The target is a ketosteroid isomerase-related protein from Lentzea, or possibly one domain of it. Its binding site spans a helix near the C-terminus and neighbouring strands and loops.

Target sequence: MTTPQANAHLARTMYRHFTENDVEGVVRLLAEDYELTDMATGESIRGHDGFRDWMRRSRAGLPDAVAEVMALHQDGDVVVAEVRNHGTHTGTLTMPDGTVYPATGRRLDVRGCEVLRFRAGRIVSCTVYYDALSMAHQLGI

The binder is a nanobody, starting as: QLQLVESGGGLVQAGGSMRLSCAASRNILFRAVGWHRQAPGKQRELVAKIAGRRIDYADSVKGRFTISRDNTKNTVYLQMNSLKVEDTAVYYCAAKKNLDKSLYWGQGTQVTVSS

This is the structural model for those sequences.
Amino acid sequence: MTTPQANAHLARTMYRHFTENDVEGVVRLLAEDYELTDMATGESIRGHDGFRDWMRRSRAGLPDAVAEVMALHQDGDVVVAEVRNHGTHTGTLTMPDGTVYPATGRRLDVRGCEVLRFRAGRIVSCTVYYDALSMAHQLGI
Amino acid sequence: QLQLVESGGGLVQAGGSMRLSCAASRNILFRAVGWHRQAPGKQRELVAKIAGRRIDYADSVKGRFTISRDNTKNTVYLQMNSLKVEDTAVYYCAAKKNLDKSLYWGQGTQVTVSS
């Protein structure tokens, strides 16, 4: 069991690494069996290589993406993050099924909730919730 | 796992219209979705597909069929106008699973066009 603040600090660090496009900085915080579940797209990714691919696809679409932490709520090994994900669609965005969206210059600005589960100072899972309909409207789908 | 259920098929006279619906059990908002059909003794063929901002139609149905989606209902439609006897087939809804081109399939709905 970590201190009440340790997991929240690790979560802030993870989001900072993501915003800085420091893929390996994020990976160092992830358990080997890490799993991300995106409840909006239905995508589920596993492991360090799964995360690297997911981040690469996201960054290719929105090179200026920012994961802005609006609030963190820690209960033991669980951290719930209220996150604002925003950026500009200036690259090719590829969906989990391979559907591509060529750059449009459209802005994405989506609020979401991410549930991070920790084990021994490593992130074991992330479940992501956000308004998929709002995202689709912003992308012009 | 994603389930697709087609409805709206039936018997229609040549020259008539019919709308098929494909209801998805889960969010299909960002998926490529299409309609296929299979006439007796024929191979299954793509009729219409919607993928992101792109819509594609088979040449045999261009100008007569329209694919659309209602993202708030997780439903994709096929509006079929100026129906011909040759359009008689079982119509299947399909959604792309992943990059590998594998598909989720519905069970199909029969469309029969009588002269």

All structures and outcomes here come from computer prediction rather than measurement, so real binding may differ. Residues are numbered sequentially along each chain, not by an antibody scheme.

The first design puts serine in place of Phe30, a CDR1 residue nestled against target Thr41, Met95, Met135, Ala136 and Ile141. Is it predicted to be a better binder than the start? No, it is predicted to be far poorer. The model finds no reliable placement, probably because a small polar side chain cannot cover this largely hydrophobic patch.

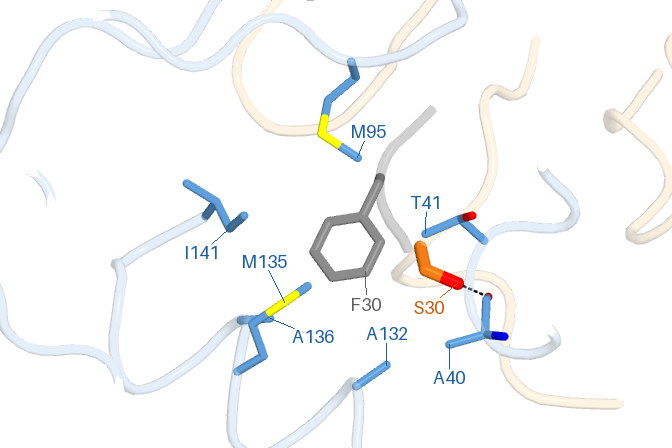
Serine (orange) in place of Phe30 (gray), with target residues including Met95, Met135 and Ile141 in blue. These views use one predicted model apiece and draw its polar contacts as dashes; the text follows the consensus of the predictions, so the two can differ.

Ala51, in CDR2, only grazes target Thr99. Does valine in place of Ala51 weaken or strengthen the modelled grip? It strengthens it, and the edit is carried forward. Val51 rests against target Tyr101, which its larger nonpolar side chain seems better able to reach. Elsewhere, binder Phe30 gains a backbone hydrogen bond to that tyrosine, and Asn27 and Arg31 meet target Ala40 and Asp97, respectively. Binder Ala32, Arg53 and Lys96 lose hydrogen bonds.

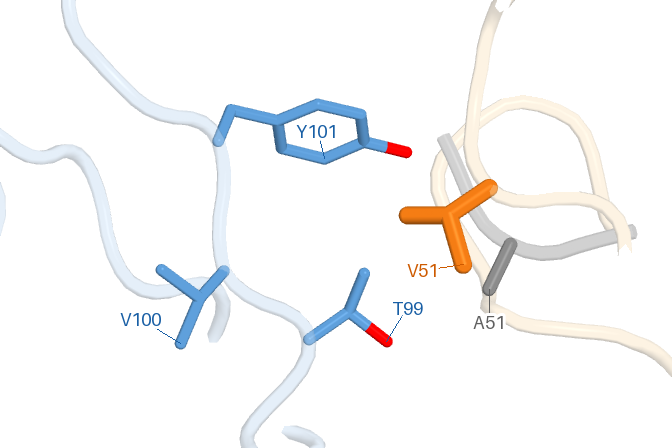
Valine in place of Ala51, with target Thr99, Val100 and Tyr101.

Next door, Gly52 brushes target Tyr101 and Ile141. What happens to predicted affinity with proline in place of Gly52? It falls far below that of the best design so far. No dependable complex emerges, perhaps because proline forbids a backbone shape that glycine allows.

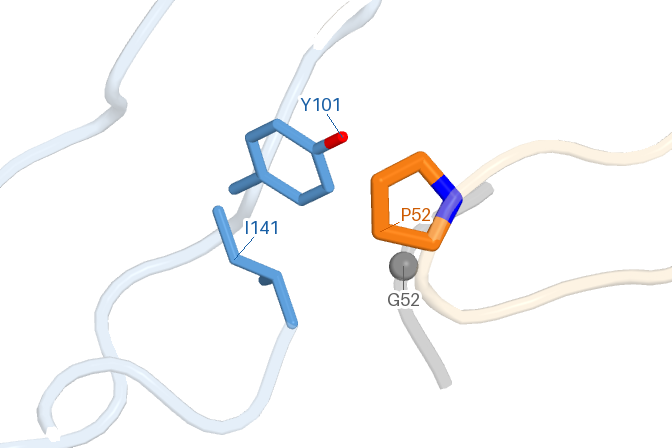
Proline in place of Gly52, with target Tyr101 and Ile141.

Gly52 keeps those light contacts, while binder Arg54 skims target Val100 and Pro102. How do tyrosine in place of Gly52 and valine in place of Arg54 alter recognition? Predicted recognition worsens greatly, and the binder's position becomes uncertain. Tyrosine may crowd the loop, though either edit could be responsible.

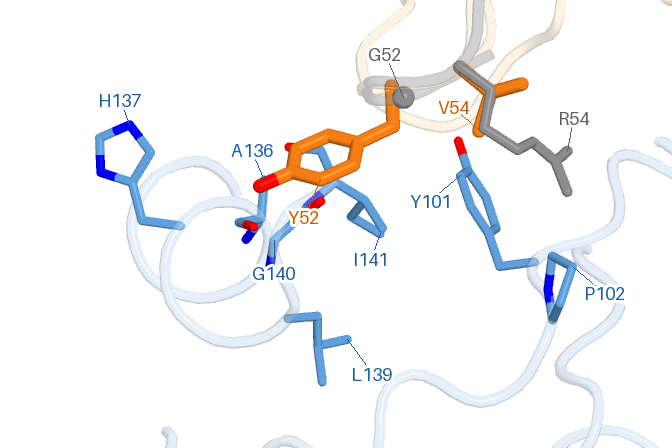
Tyrosine in place of Gly52 and valine in place of Arg54, overlaid on the earlier pose near target Tyr101, Pro102 and Ile141.

Asn27, in CDR1, touches target Ala40 and hydrogen-bonds to its backbone. Does leucine in place of Asn27 impair binding? No, predicted binding improves, and this becomes the best design so far. Leu27 lies against target Ala40 and Thr41. Covering their methyl groups apparently outweighs losing both that hydrogen bond and a salt bridge from binder Arg31 to target Asp97.

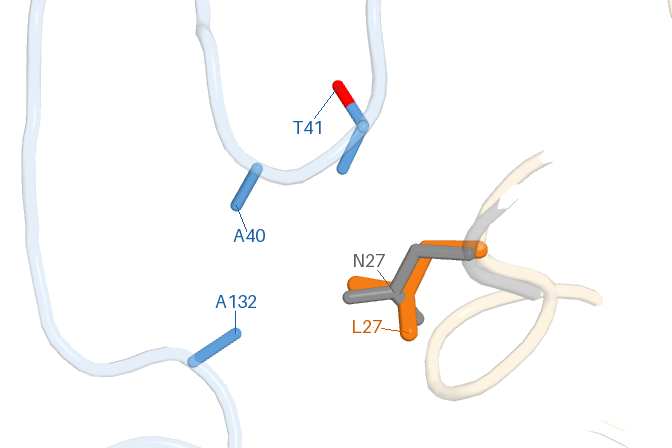
Leucine in place of Asn27, with target Ala40, Thr41 and Ala132.

Leu27 now covers target Ala40 and Thr41, and binder Ala32 makes a backbone hydrogen bond to target Thr99. In which direction does binding move with glutamate in place of Leu27 and isoleucine in place of Ala32? Predicted binding moves steeply downward, leaving no trustworthy pose. A charge on a nonpolar contact or added bulk at position 32 could explain this, but the design does not separate them.

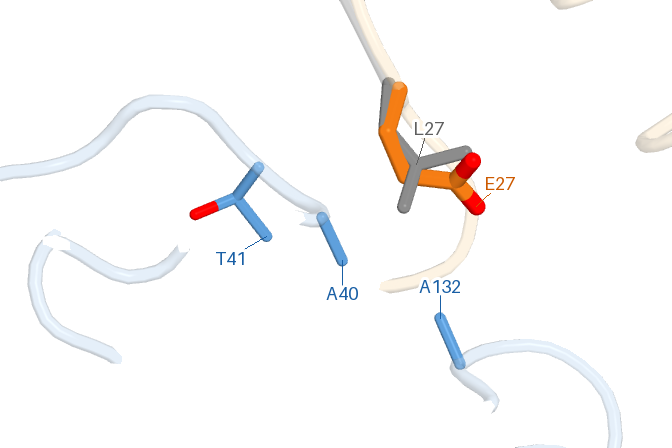
Glutamate in place of Leu27, overlaid on the earlier pose near target Ala40, Thr41 and Ala132.

Binder Leu29 lies along the target helix at Ala132, Leu133 and Ala136. Does tyrosine in place of Leu29 make a better binder than the best design so far? No, it is expected to be much poorer. The model cannot settle on a placement, suggesting that the long, flat side chain fits this surface less well than leucine.

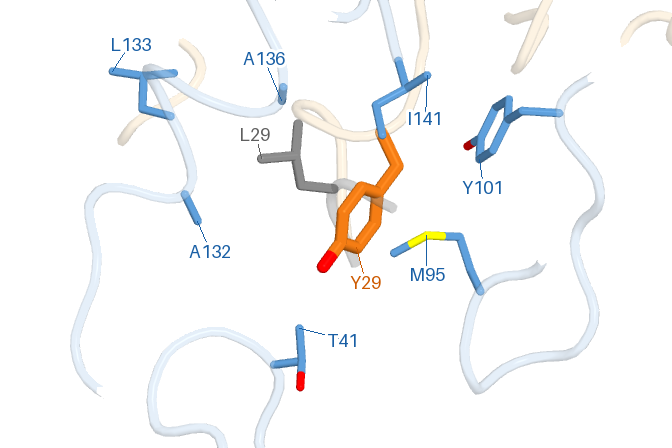
Tyrosine in place of Leu29, with target Ala132, Leu133 and Ala136.

Binder Phe30 retains its original patch, now including target Ala132, and its backbone bond to target Tyr101. Does tyrosine in place of Phe30 weaken or strengthen the grip? It greatly weakens the predicted grip. Yet Tyr30 keeps most contacts, losing target Met135 and adding a hydrogen bond to the backbone of target Ala132. Binder Arg31 also regains its salt bridge to target Asp97, and binder Asn71 meets target Leu133. These contacts hardly explain the drop, though burying a hydroxyl may cost more than its bond repays.

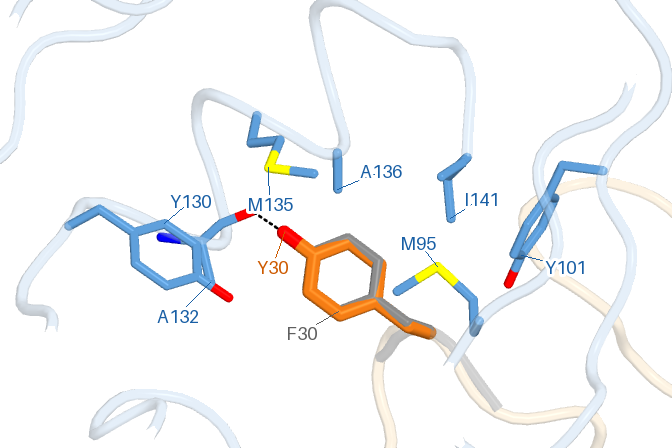
Tyrosine in place of Phe30, with target Met95, Ala132, Met135 and Ile141.

Binder Arg31 forms a salt bridge with target Glu43 and leans on target Asp97. What happens to affinity with histidine in place of Arg31? Computed affinity falls sharply, with no credible pose. Shorter and mostly uncharged, histidine is probably a poor partner for these acidic residues.

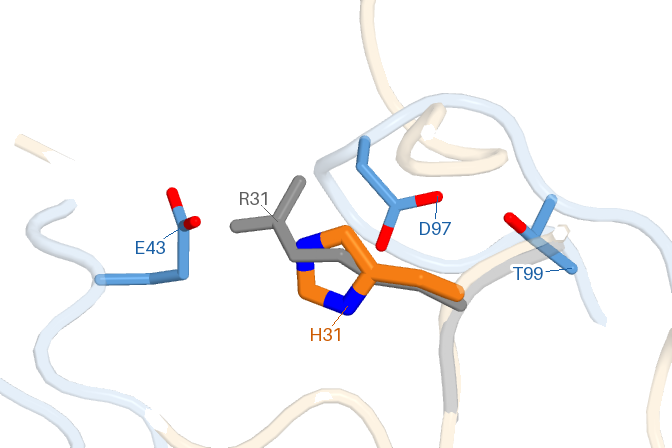
Histidine in place of Arg31, overlaid on the earlier pose near target Glu43, Asp97 and Thr99.

Binder Arg26 hydrogen-bonds to the backbone of target Gly42, while Lys96, in CDR3, rests on target Gly98 and Thr99. How do lysine in place of Arg26 and leucine in place of Lys96 alter recognition? Predicted recognition improves, and both edits are kept. Lys26 only grazes target Thr41 and Gly42, Leu96 spans target Asp97, Gly98 and Thr99, and binder Ala32 settles against that threonine. Snugger packing is a plausible cause, but neither edit is tested alone.

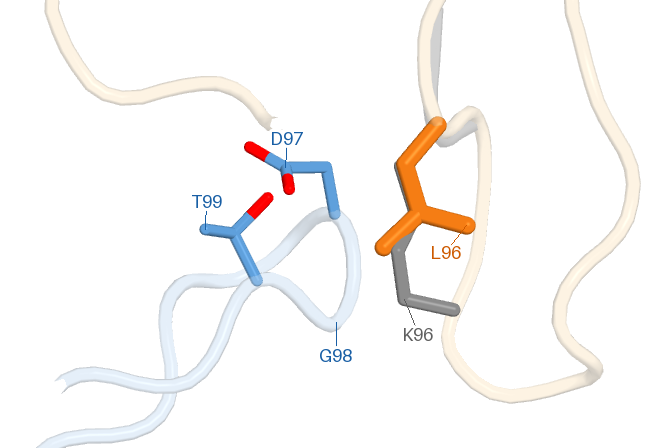
Leucine in place of Lys96, with target Asp97, Gly98 and Thr99.

Binder Leu99 contacts target Arg57 and Gly98, and Gly52 still brushes target Tyr101 and Ile141. Do alanine in place of Gly52 and isoleucine in place of Leu99 impair binding? Yes, predicted binding is severely impaired. Ala52 presses closer to both target neighbours, but Ile99 loses target Arg57 and binder Ala32 loses its packing against target Thr99. Either small change in shape may disturb how the loops sit.

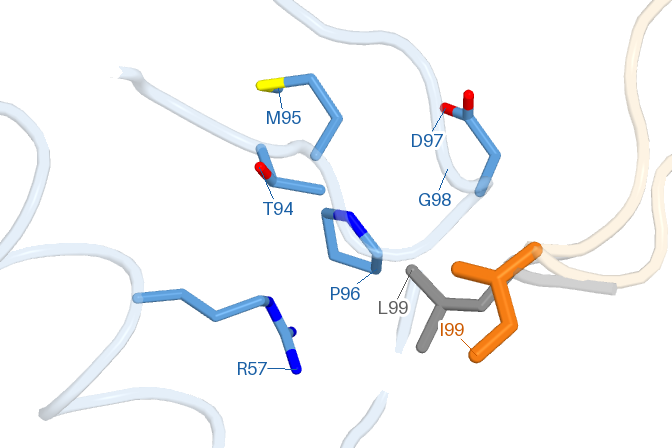
Isoleucine in place of Leu99, with target Arg57, Asp97 and Gly98.

Lys26 lightly touches target Thr41 and Gly42, and Leu96 covers target Asp97 to Thr99. Which way does binding go with serine in place of Lys26 and tyrosine in place of Leu96? Predicted binding deteriorates greatly, and no reliable complex remains. Tyrosine may be too bulky here, although serine could share the blame.

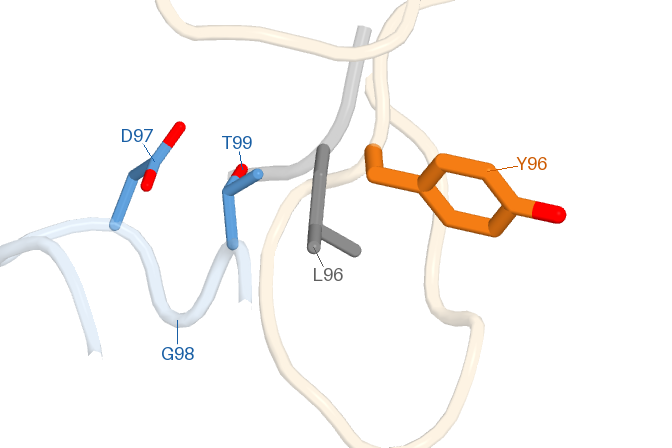
Tyrosine in place of Leu96, with target Asp97, Gly98 and Thr99.

Another design changes only the residue covering that stretch, putting valine in place of Leu96. Is it a better binder than the best design so far? No, it is predicted to be poorer. Val96 scarcely reaches target Asp97 and Thr99, and binder Ala32 loses its packing on the latter, though binder Arg53 gains contact with target Ile141. Valine seems too short to fill the space.

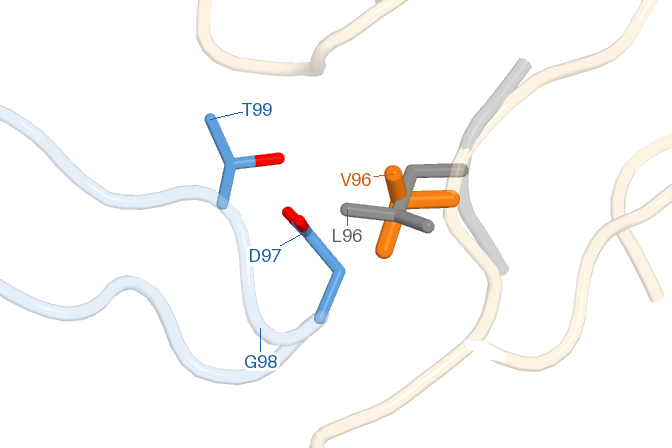
Valine in place of Leu96, with target Asp97, Gly98 and Thr99.

Binder Arg53 touches target Gly140 and hydrogen-bonds to its backbone, close to the like charge of target Arg106. Gly52 sits lightly against target Tyr101 and Ile141. Do leucine in place of Gly52 and lysine in place of Arg53 weaken or strengthen the grip? They weaken the modelled grip drastically, leaving the pose unresolved. Losing glycine is the likelier cause, given the other designs at position 52, but lysine may contribute.

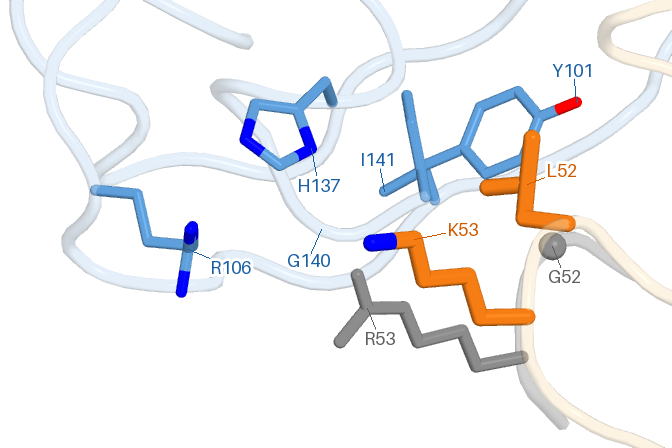
Leucine in place of Gly52 and lysine in place of Arg53, with target Tyr101, Arg106, Gly140 and Ile141.

Arg53 thus remains bonded to target Gly140, near target Arg106. What happens to affinity with glutamate in place of Arg53? Predicted affinity falls. Glu53 still touches target Gly140, but the hydrogen bond is gone, presumably because glutamate cannot donate one to a backbone carbonyl. Removing the charge repulsion apparently does not compensate.

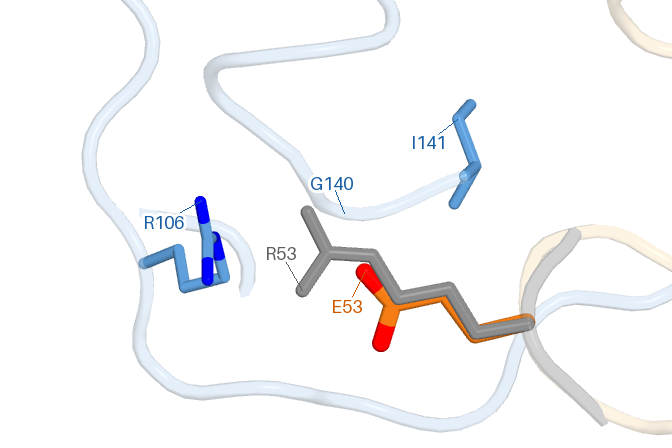
Glutamate in place of Arg53, with target Arg106, Gly140 and Ile141.

The best design overall has lysine in place of Arg26, leucine in place of Asn27, valine in place of Ala51 and leucine in place of Lys96. It is predicted to bind far better than the start, with a confidently modelled interface.

Its sequence is: QLQLVESGGGLVQAGGSMRLSCAASKLILFRAVGWHRQAPGKQRELVAKIVGRRIDYADSVKGRFTISRDNTKNTVYLQMNSLKVEDTAVYYCAALKNLDKSLYWGQGTQVTVSS

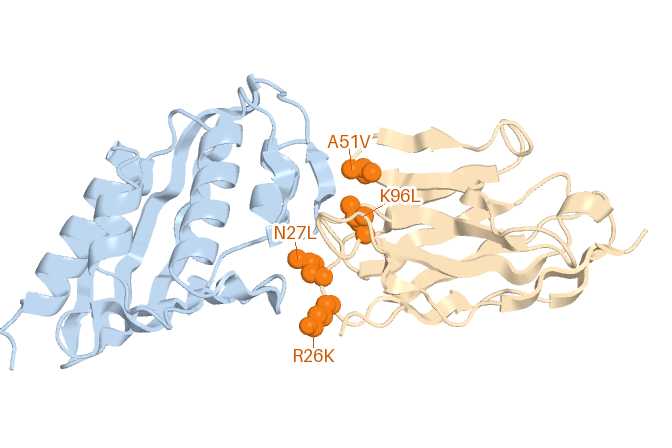
The final complex, with the target pale blue, the binder pale orange and side chains that differ from the start as orange spheres.

Against this target, the predictions favor a hydrophobic CDR1 face: Phe30 in the patch around target Met95 and Met135, Leu29 along the helix, and Leu27 over target Ala40 and Thr41. They also favor medium-sized nonpolar side chains in the other loops, with Val51 against target Tyr101, and Leu96 and probably Leu99 along target Asp97 to Thr99. Arginine appears to suit binder position 31, pairing with target Glu43, and position 53, bonding to the backbone of target Gly140. The predictions disfavor tyrosine at binder positions 29 and 30, serine at 30, shortening Leu96 to valine, and replacing Gly52, although only proline is tested alone there.